# Reading mutations at an antibody interface with YscG

The starting design was an antibody Fv modelled against a YscG family type III secretion protein from Shewanella. All structures and binding effects described here were computed, and none was measured.

Target sequence: MNELSFQQQAALTAKLFRLGNEPEASQQLIQCLNILEQNHKNILSSVQMQQTIGLALQAQENQDWLGLADYLEYEMVALIHS

Starting Fv: VH: QVQLVQSGAEVKKPGSSVKVSCKASGYRALLGTAHWVRQAPGQGLEWMGWIIPYSGNTQYNEKFKGRVTITADKSTSTAYMELSSLRSEDTAVYYCARLRLLVMYWGQGTTVTVSS VL: DIQMTQSPSSLSASVGDRVTITCKASQNINGVLAWYQQKPGKAPKSLISSASRLQSGVPSRFSGSGSGTDFTLTISSLQPEDFATYFCQQQYSDPYTFGQGTKVEIK

Structure prediction before any mutation:
């Protein structure tokens, strides 16, 4: 259905944040969240994922780009595969 | 917080088309899916379709497939719904809504009246 | 298509009453259900997401519960501003269908 899995999109986005390309990374973050909404509604509705998304968006607001990259690539991916 | 503002009321003749706009502003205006829902006078809510503004991907309720077209302009954070071959039964309030992380945020609605 | 059936279609109640509205899905929707309140001439307002998650600014007298196919919206002590029509919506599978609505009227 979608061209990239969440894991693939999250890895791309995390790499951009870690390389300091914040404008492009922020655009790709929107796509990560859209993939969750479209393809992972069961997990998205879980308390654990909602809390993790909240922490990730707070990291973005606080410009904690390395923390945000870790939430995307590791924490959210782990929840999807659990 | 996201805010949705729709275009103004329309009066149309049968057989014509209407295009309603919905501009999203505020925090992460491109996040989520843009939905169109209508409500005929005295009736319930009827889902018409959605678009993902970032990618342009769409899905339509099959009841409206062939007559409805949903588009988006991500540079202006605006979604559009065009309904063609209008009939009197299409008289309704048309709502845009944004589904963001399973929460729906609604526009103010656009009244479309189809009469001869 | 997933059909959403609300019960009752309408009810009359007094201020202070406990009100329960049910919504039944024709198949499992994995808890991906929202509740809305709509007053005449106004857009719907989100009350509950994911079956039970109360939205910011919604009074705590509103609660949602349920899983699988059976879902409930409860108003623990009805207030004058709660007289409205309530809708459920499944957001699990296209088309994202609504229940037919439940009109709550003053007795």
């Amino acid at each position: 259905m979608n061209e990239l899995s969440f894991q693939q999109q999250a890895a791309l986005t995390a790499k951009l944040f870690r390389l300091g390309n914040e404008p492009e990374a922020s655009q790709q973050l929107i796509q990560c969240l859209n993939i969750l909404e479209q393809n992972h509604k069961n997990i998205l509705s879980s308390v654990q994922m909602q809390q993790t998304i909240g922490l990730a968006l707070q990291a973005q607001e606080n410009q904690d780009w390395l923390g945000l990259a870790d939430y995307l690539e590791y924490e959210m991916v782990a929840l999807i595969h659990s | 917080q996201v805010q949705l503002v729709q275009s103004g009321a329309e009066v149309k003749k049968p057989g014509s088309s209407v295009k309603v706009s919905c501009k999203a502003s505020g925090y992460r205006a491109l996040l989520g899916t843009a939905h169109w829902v209508r409500q005929a006078p005295g009736q319930g809510l009827e889902w018409m379709g959605w678009i993902i503004p970032y990618s342009g991907n769409t899905q339509y309720n099959e009841k409206f497939k062939g007559r409805v077209t949903i588009t988006a302009d991500k540079s202006t954070s605006t979604a559009y719904m065009e309904l063609s071959s209008l009939r009197s039964e299409d008289t309704a309030v048309y709502y845009c809504a944004r589904l963001r992380l399973l929460v729906m945020y609604w526009g103010q609605g656009t009244t479309v009246t189809v009469s001869s | 298509d997933i059909q959403m059936t609300q019960s009752p279609s309408s009810l009359s109640a007094s201020v202070g009453d406990r009100v329960t509205i049910t919504c039944k899905a024709s198949q499992n929707i994995n808890g991906v259900l929202a509740w809305y309140q709509q007053k005449p001439g106004k857009a719907p307002k989100s009350l509950i997401s994911s079956a039970s998650r109360l939205q910011s600014g919604v009074p705590s007298r509103f609660s949602g519960s349920g899983s699988g196919t059976d879902f409930t919206l409860t108003i623990s002590s009805l207030q004058p501003e709660d007289f409205a029509t309530y809708f459920c919506q499944q957001q699990y599978s296209d088309p994202y269908t609504f229940g037919q609505g439940t009109k709550v009227e003053i007795k």

Numbering runs sequentially along each chain, without an antibody numbering scheme. Antibody residues are labelled VH or VL, and the others belong to the target.

The Fv sat against a helical surface. VH CDR-H1 and CDR-H2 covered target Ile30 to Gln38, with VH Arg28 reaching out to Gln60. CDR-H3 met Glu37, Leu44 and Ser45, while VL gathered around Lys41, Asn42 and Gln50. Each mutant was compared with the reference, meaning the best design so far, initially this one.

## 1. VL V32T and VL S50N

VL Val32 in CDR-L1 packed against target Lys41, and VL Ser50 in CDR-L2 grazed Ser45. Mutating both was predicted to destabilize the complex severely, and the reference stood. No reliable pose emerged. Threonine's hydroxyl may suit the lysine's hydrocarbon stem poorly, but the two mutations could not be judged separately here.

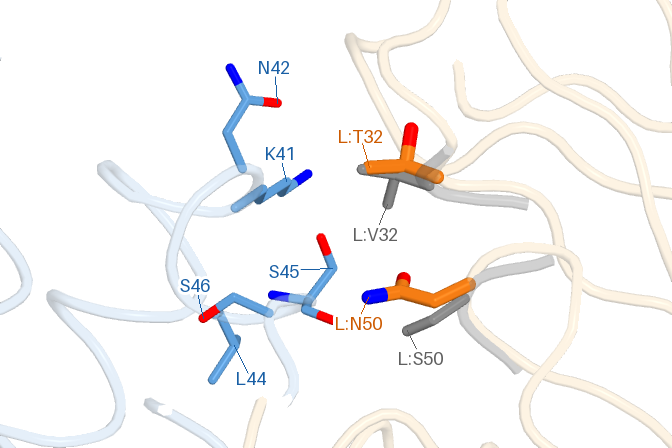
VL V32T and S50N are overlaid on the earlier pose near target Lys41 and Ser45, with old side chains gray, new ones orange and target residues blue. Here and below, any dashes link polar atoms that lie close in one sampled model; the description keeps to bonds found in a majority of the models.

## 2. VH L31F and VL Y96F

VH Leu31 in CDR-H1 rested on target Leu33, and VL Tyr96 in CDR-L3 hydrogen-bonded to Lys41. The double mutant was predicted to be far less stable in complex and was discarded. Its placement was uncertain. Either the added bulk near Leu33 or the loss of the tyrosine hydroxyl could have been responsible.

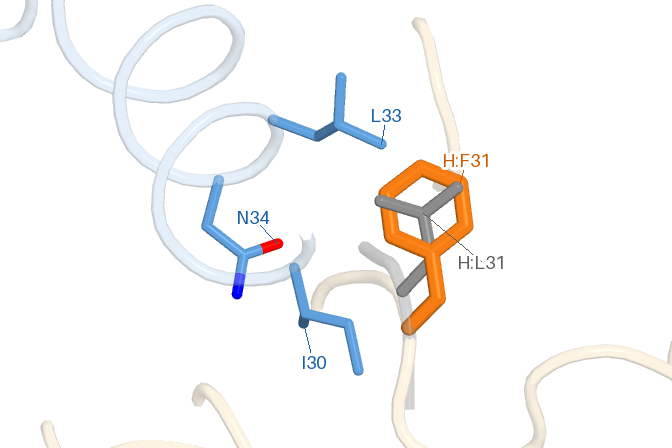
VH L31F is shown with target Ile30, Leu33 and Asn34.

## 3. VH L101Y

VH Leu101 in CDR-H3 hydrogen-bonded through its backbone to target Glu37. Tyrosine was predicted to destabilize the complex greatly and was not kept. Without a dependable pose, one can only infer that the rigid ring fitted leucine's space badly.

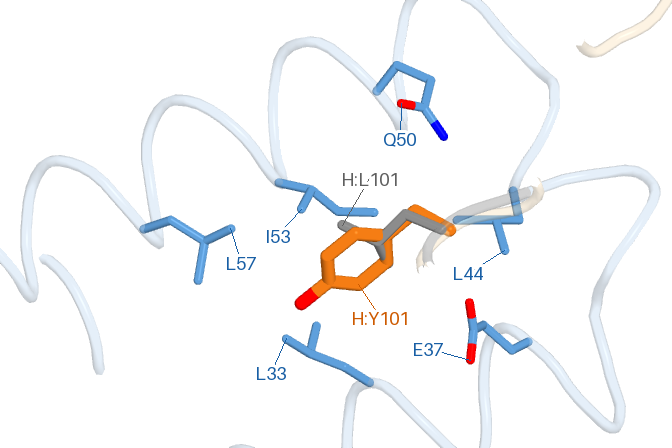
VH L101Y is overlaid on the earlier pose near target Leu33, Glu37 and Leu44.

## 4. VH I52Q and VL Y92N

VH Ile52 in CDR-H2 packed against target Asn34, while VL Tyr92 in CDR-L3 only brushed Lys41. Together, the mutations were predicted to stabilize the complex greatly, and this mutant became the reference.

VH Gln52 hydrogen-bonded to Asn34, a natural pairing of amides, and VL Asn92 remained marginal. The pose also shifted: VH Tyr27 engaged Ser26 and Gln60, and VH Ala29 met Leu29. Meanwhile VH Arg28 lost its bond to Gln60, VH Leu31 left Leu33, and the VH Gly32 backbone released Asn34. Neither mutation could be credited alone.

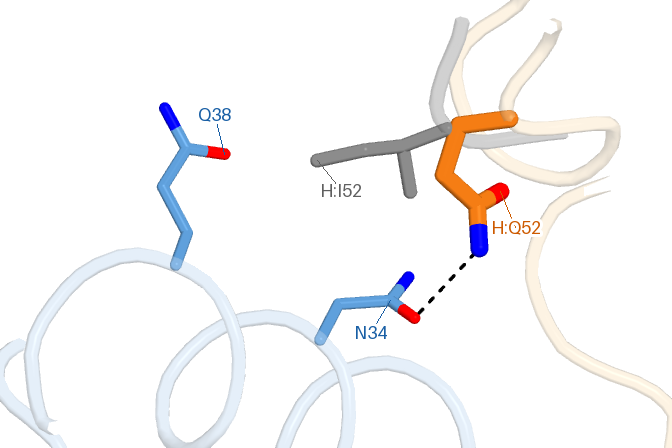
VH I52Q is shown with target Asn34 and Gln38.

## 5. VH Y54R

VH Tyr54 in CDR-H2 lay against target Ile30 and Gln31. A large predicted destabilization ruled out arginine, which gave no trustworthy pose. A flexible, charged side chain probably could not replace the ring's broad packing surface.

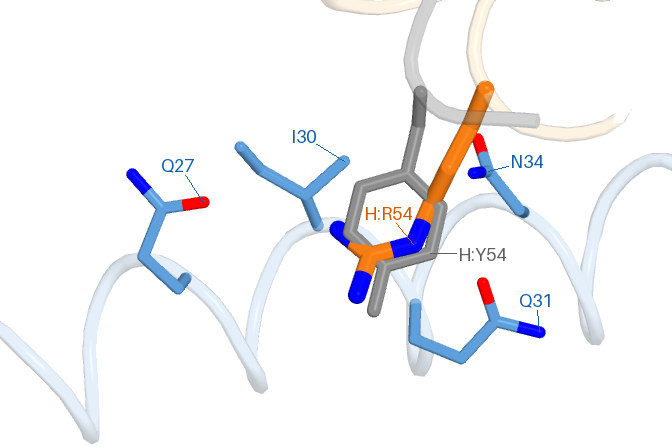
VH Y54R is shown with target Gln27, Ile30, Gln31 and Asn34.

## 6. VH L99K

VH Leu99 in CDR-H3 lightly touched target Glu37. Lysine was predicted to destabilize the complex sharply, so leucine stayed. The model offered no firm pose and thus no evidence of a salt bridge. Partly burying a charge may have cost more than the nearby glutamate could repay.

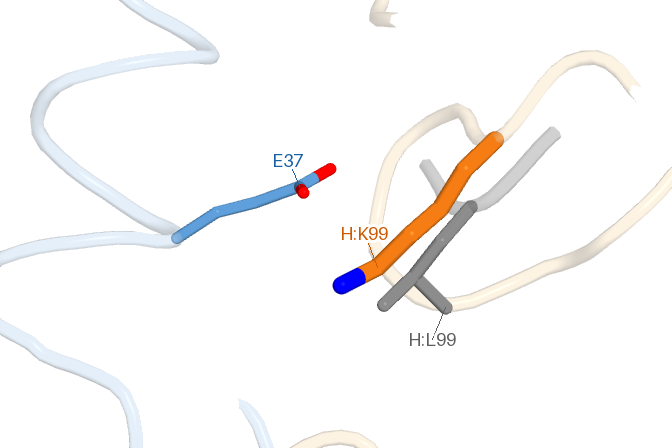
VH L99K is shown with target Glu37.

## 7. VL S50Y

In the reference, VL Ser50 now packed against target Ser45. The tyrosine mutant was set aside because it was predicted to destabilize the complex heavily. It could not be placed with confidence, perhaps because the ring was too large for this close approach.

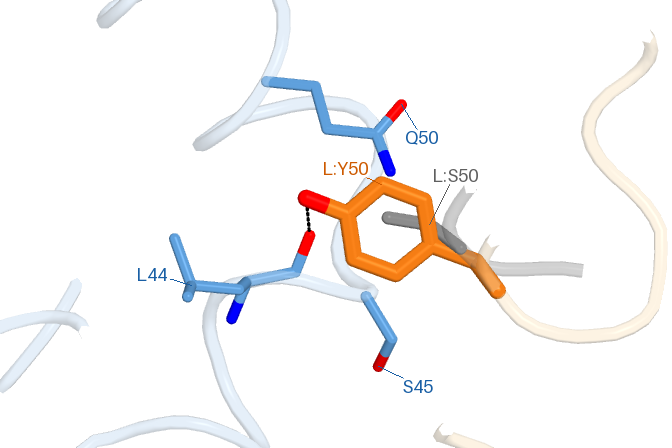
VL S50Y is shown with target Leu44, Ser45 and Gln50.

## 8. VH R28M

VH Arg28 in CDR-H1, no longer bonded to target Gln60, just skimmed Ile30. Methionine was predicted to stabilize the complex and joined the reference.

VH Met28 packed against Ile30 and Leu33, a nonpolar patch that plausibly preferred an uncharged partner. The pose shifted again, restoring the VH Leu31 and Gly32 contacts and letting VH Tyr27 hydrogen-bond to Gln60. Contacts with target Ser26, Leu29 and Leu57 were given up.

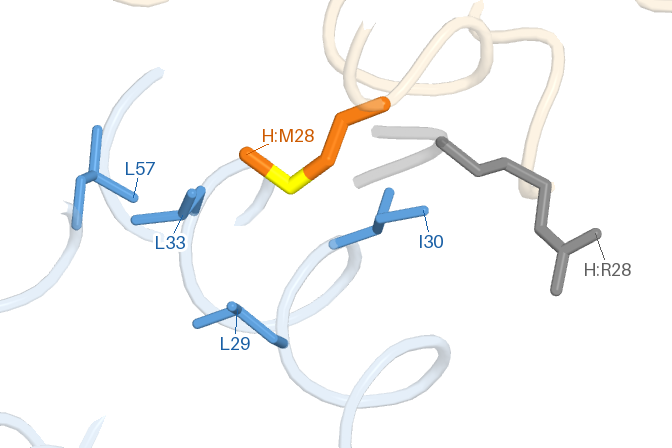
VH R28M is shown with target Leu29, Ile30, Leu33 and Leu57.

## 9. VH Q52N and VH L101Y

VH Gln52 now packed against target Asn34. VH Leu101 contacted Leu33 and Leu44 while keeping its backbone bond to Glu37. This pair of mutations was predicted to destabilize the complex drastically and was dropped. No convincing pose was found. L101Y had already fared badly alone, so little could be learned about shortening Gln52.

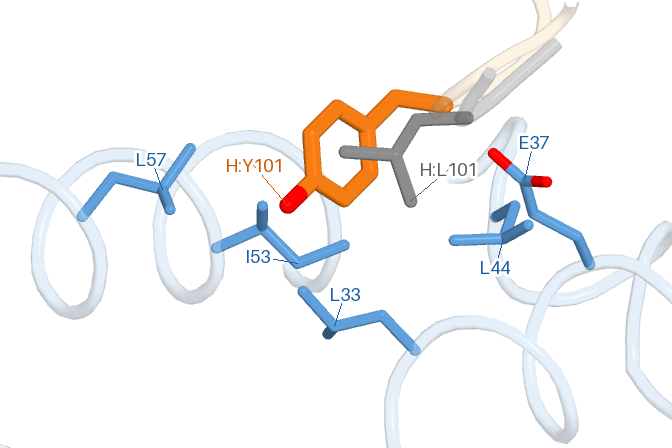
VH L101Y is shown with target Leu33, Glu37 and Leu44.

## 10. VH L30G

VH Leu30 in CDR-H1 made glancing contact with target Gln27, Ile30 and Asn34. Glycine was predicted to destabilize the complex, leaving the reference unchanged.

VH Leu31 and Gln52 gained contacts with Asn34, but VH Tyr54 lost a hydrogen bond to the Gln27 backbone, and VH Leu102 stopped packing on Glu37. The leucine may have supported the loop's shape, which flexible glycine would do less well.

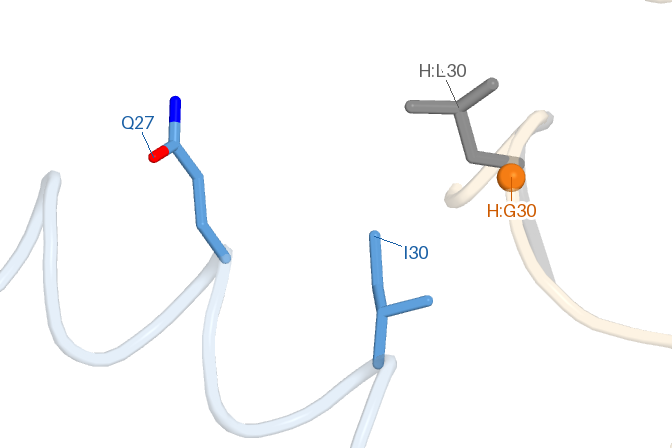
VH L30G is shown with target Gln27 and Ile30.

## 11. VH L101M

VH Leu101 bridged target Leu33 and Leu44 and bonded to Glu37. With methionine, the predicted destabilization was large, and leucine was retained.

VH Met101 kept Leu33 and the backbone bond but traded Leu44 for Ile53. VH Arg100 gained contacts, including a salt bridge to Glu37, while VH Met28, Leu31 and Gly32 lost theirs with Ile30, Leu33 and Asn34, respectively. Taken with the tyrosine result, this suggested that leucine's compact, branched shape mattered beyond hydrophobicity.

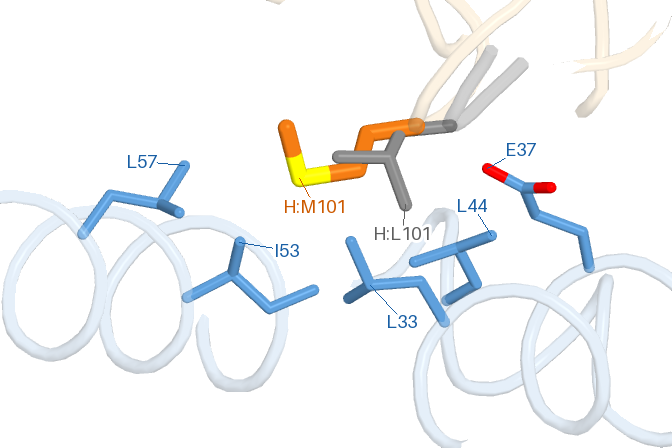
VH L101M is shown with target Leu33, Glu37, Leu44 and Ile53.

## 12. VL S50N

VL Ser50 still sat against target Ser45. On its own, asparagine was predicted to destabilize the complex and was not adopted.

VL Asn50 kept the packing and added a hydrogen bond to the Ser45 backbone, but VH Leu102 lost both its backbone bond and its packing with Glu37. As with tyrosine, a larger residue seemed to fit poorly, here at the expense of CDR-H3.

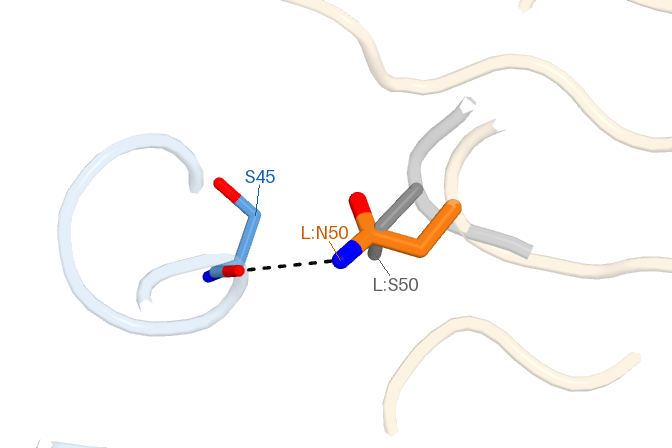
VL S50N is shown with target Ser45.

## 13. VL G31K

VL Gly31 in CDR-L1 had no persistent contact with the target. Lysine was predicted to stabilize the complex and was carried forward. VL Lys31 only grazed Ser45, so the contacts did not explain the gain.

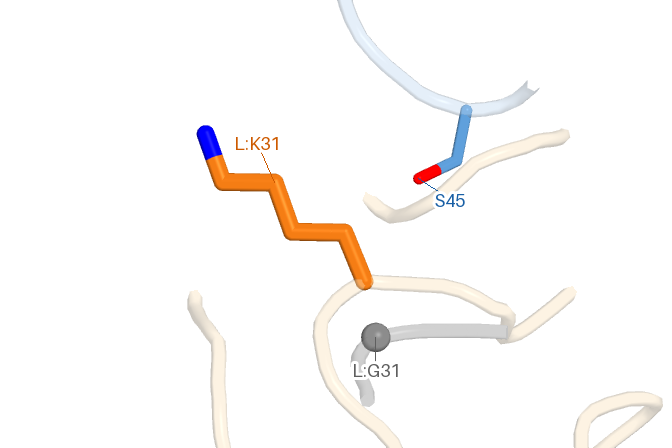
VL G31K is shown with target Ser45.

## 14. VH A29V

VH Ala29 in CDR-H1 made no lasting target contact. The valine mutant was predicted to destabilize the complex, and the reference held.

VH Val29 packed against target Leu29 and Ile30, and the pose shifted. VH Gln52 and Arg100 gained hydrogen bonds to Asn34, but VH Leu31 left Ile30 and Leu33, and VH Gly32 lost its backbone bond. The new packing apparently displaced more valuable contacts.

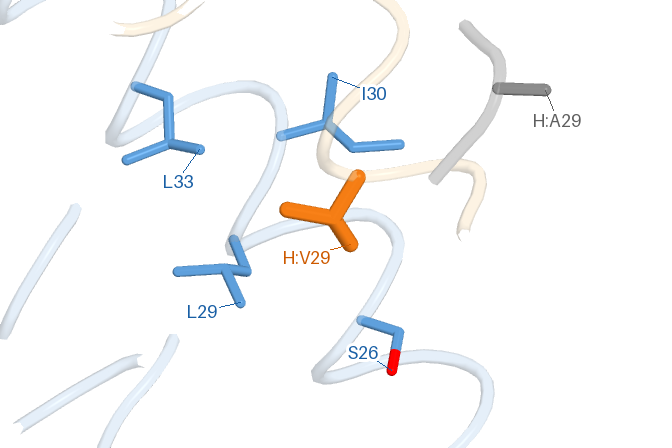
VH A29V is shown with target Ser26, Leu29, Ile30 and Leu33, with the old binder overlaid on the new pose.

## 15. VL N92D

VL Asn92 lay at the fringe of target Lys41. Aspartate was predicted to destabilize the complex and was rejected. It remained peripheral and formed no salt bridge, while VH Leu31 lost its packing on Ile30 and VH Leu99 its packing on Glu37. These distant losses had no evident cause.

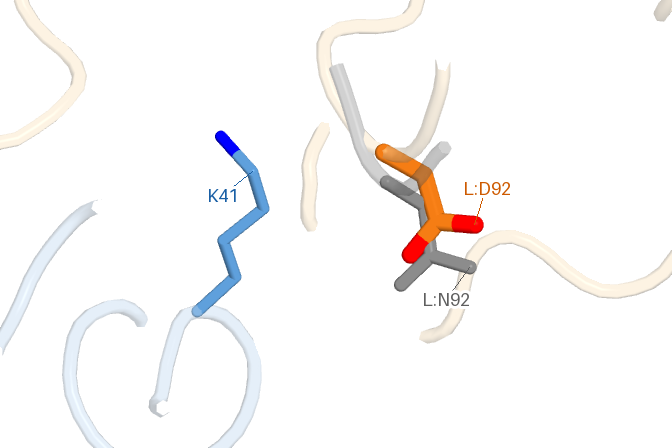
VL N92D is shown with target Lys41.

## The final design and what the target favors

The best design was mutant 13, carrying VH R28M and I52Q with VL G31K and Y92N. Its interface was modelled with confidence, and its complex was predicted to be far more stable than the starting one.

Final Fv: VH: QVQLVQSGAEVKKPGSSVKVSCKASGYMALLGTAHWVRQAPGQGLEWMGWIQPYSGNTQYNEKFKGRVTITADKSTSTAYMELSSLRSEDTAVYYCARLRLLVMYWGQGTTVTVSS VL: DIQMTQSPSSLSASVGDRVTITCKASQNINKVLAWYQQKPGKAPKSLISSASRLQSGVPSRFSGSGSGTDFTLTISSLQPEDFATYFCQQQNSDPYTFGQGTKVEIK

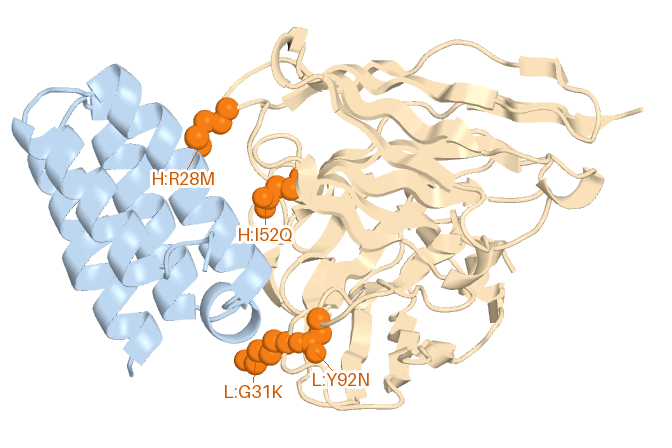
The whole final complex is shown with the target pale blue, the Fv pale orange and the side chains that differ from the start as orange spheres.

The predictions favored nonpolar coverage of target Ile30, Leu33 and Leu44, supplied by VH Met28, Leu31, Leu101 and Leu102, with the VH Tyr54 ring against Ile30 and Gln31. Backbone hydrogen bonds ran from VH Gly32 to Asn34, from VH Leu101 and Leu102 to Glu37, and from VL Gln91 to Lys41. Polar side chains completed the site, with VH Tyr27 at Gln60, VL Arg53 at Gln50 and VL Tyr96 at Lys41. VH Gln52 and VL Asn92 were supported only as a pair, and VL Lys31 helped for unclear reasons.

The predictions also favored keeping leucine at VH 30, 99 and 101, and small residues at VH 29 and VL 50. They argued against arginine at VH 54, against charges at VH 99 or VL 92 despite nearby opposite charges, and against new contacts that cost CDR-H1 or CDR-H3 its existing hold.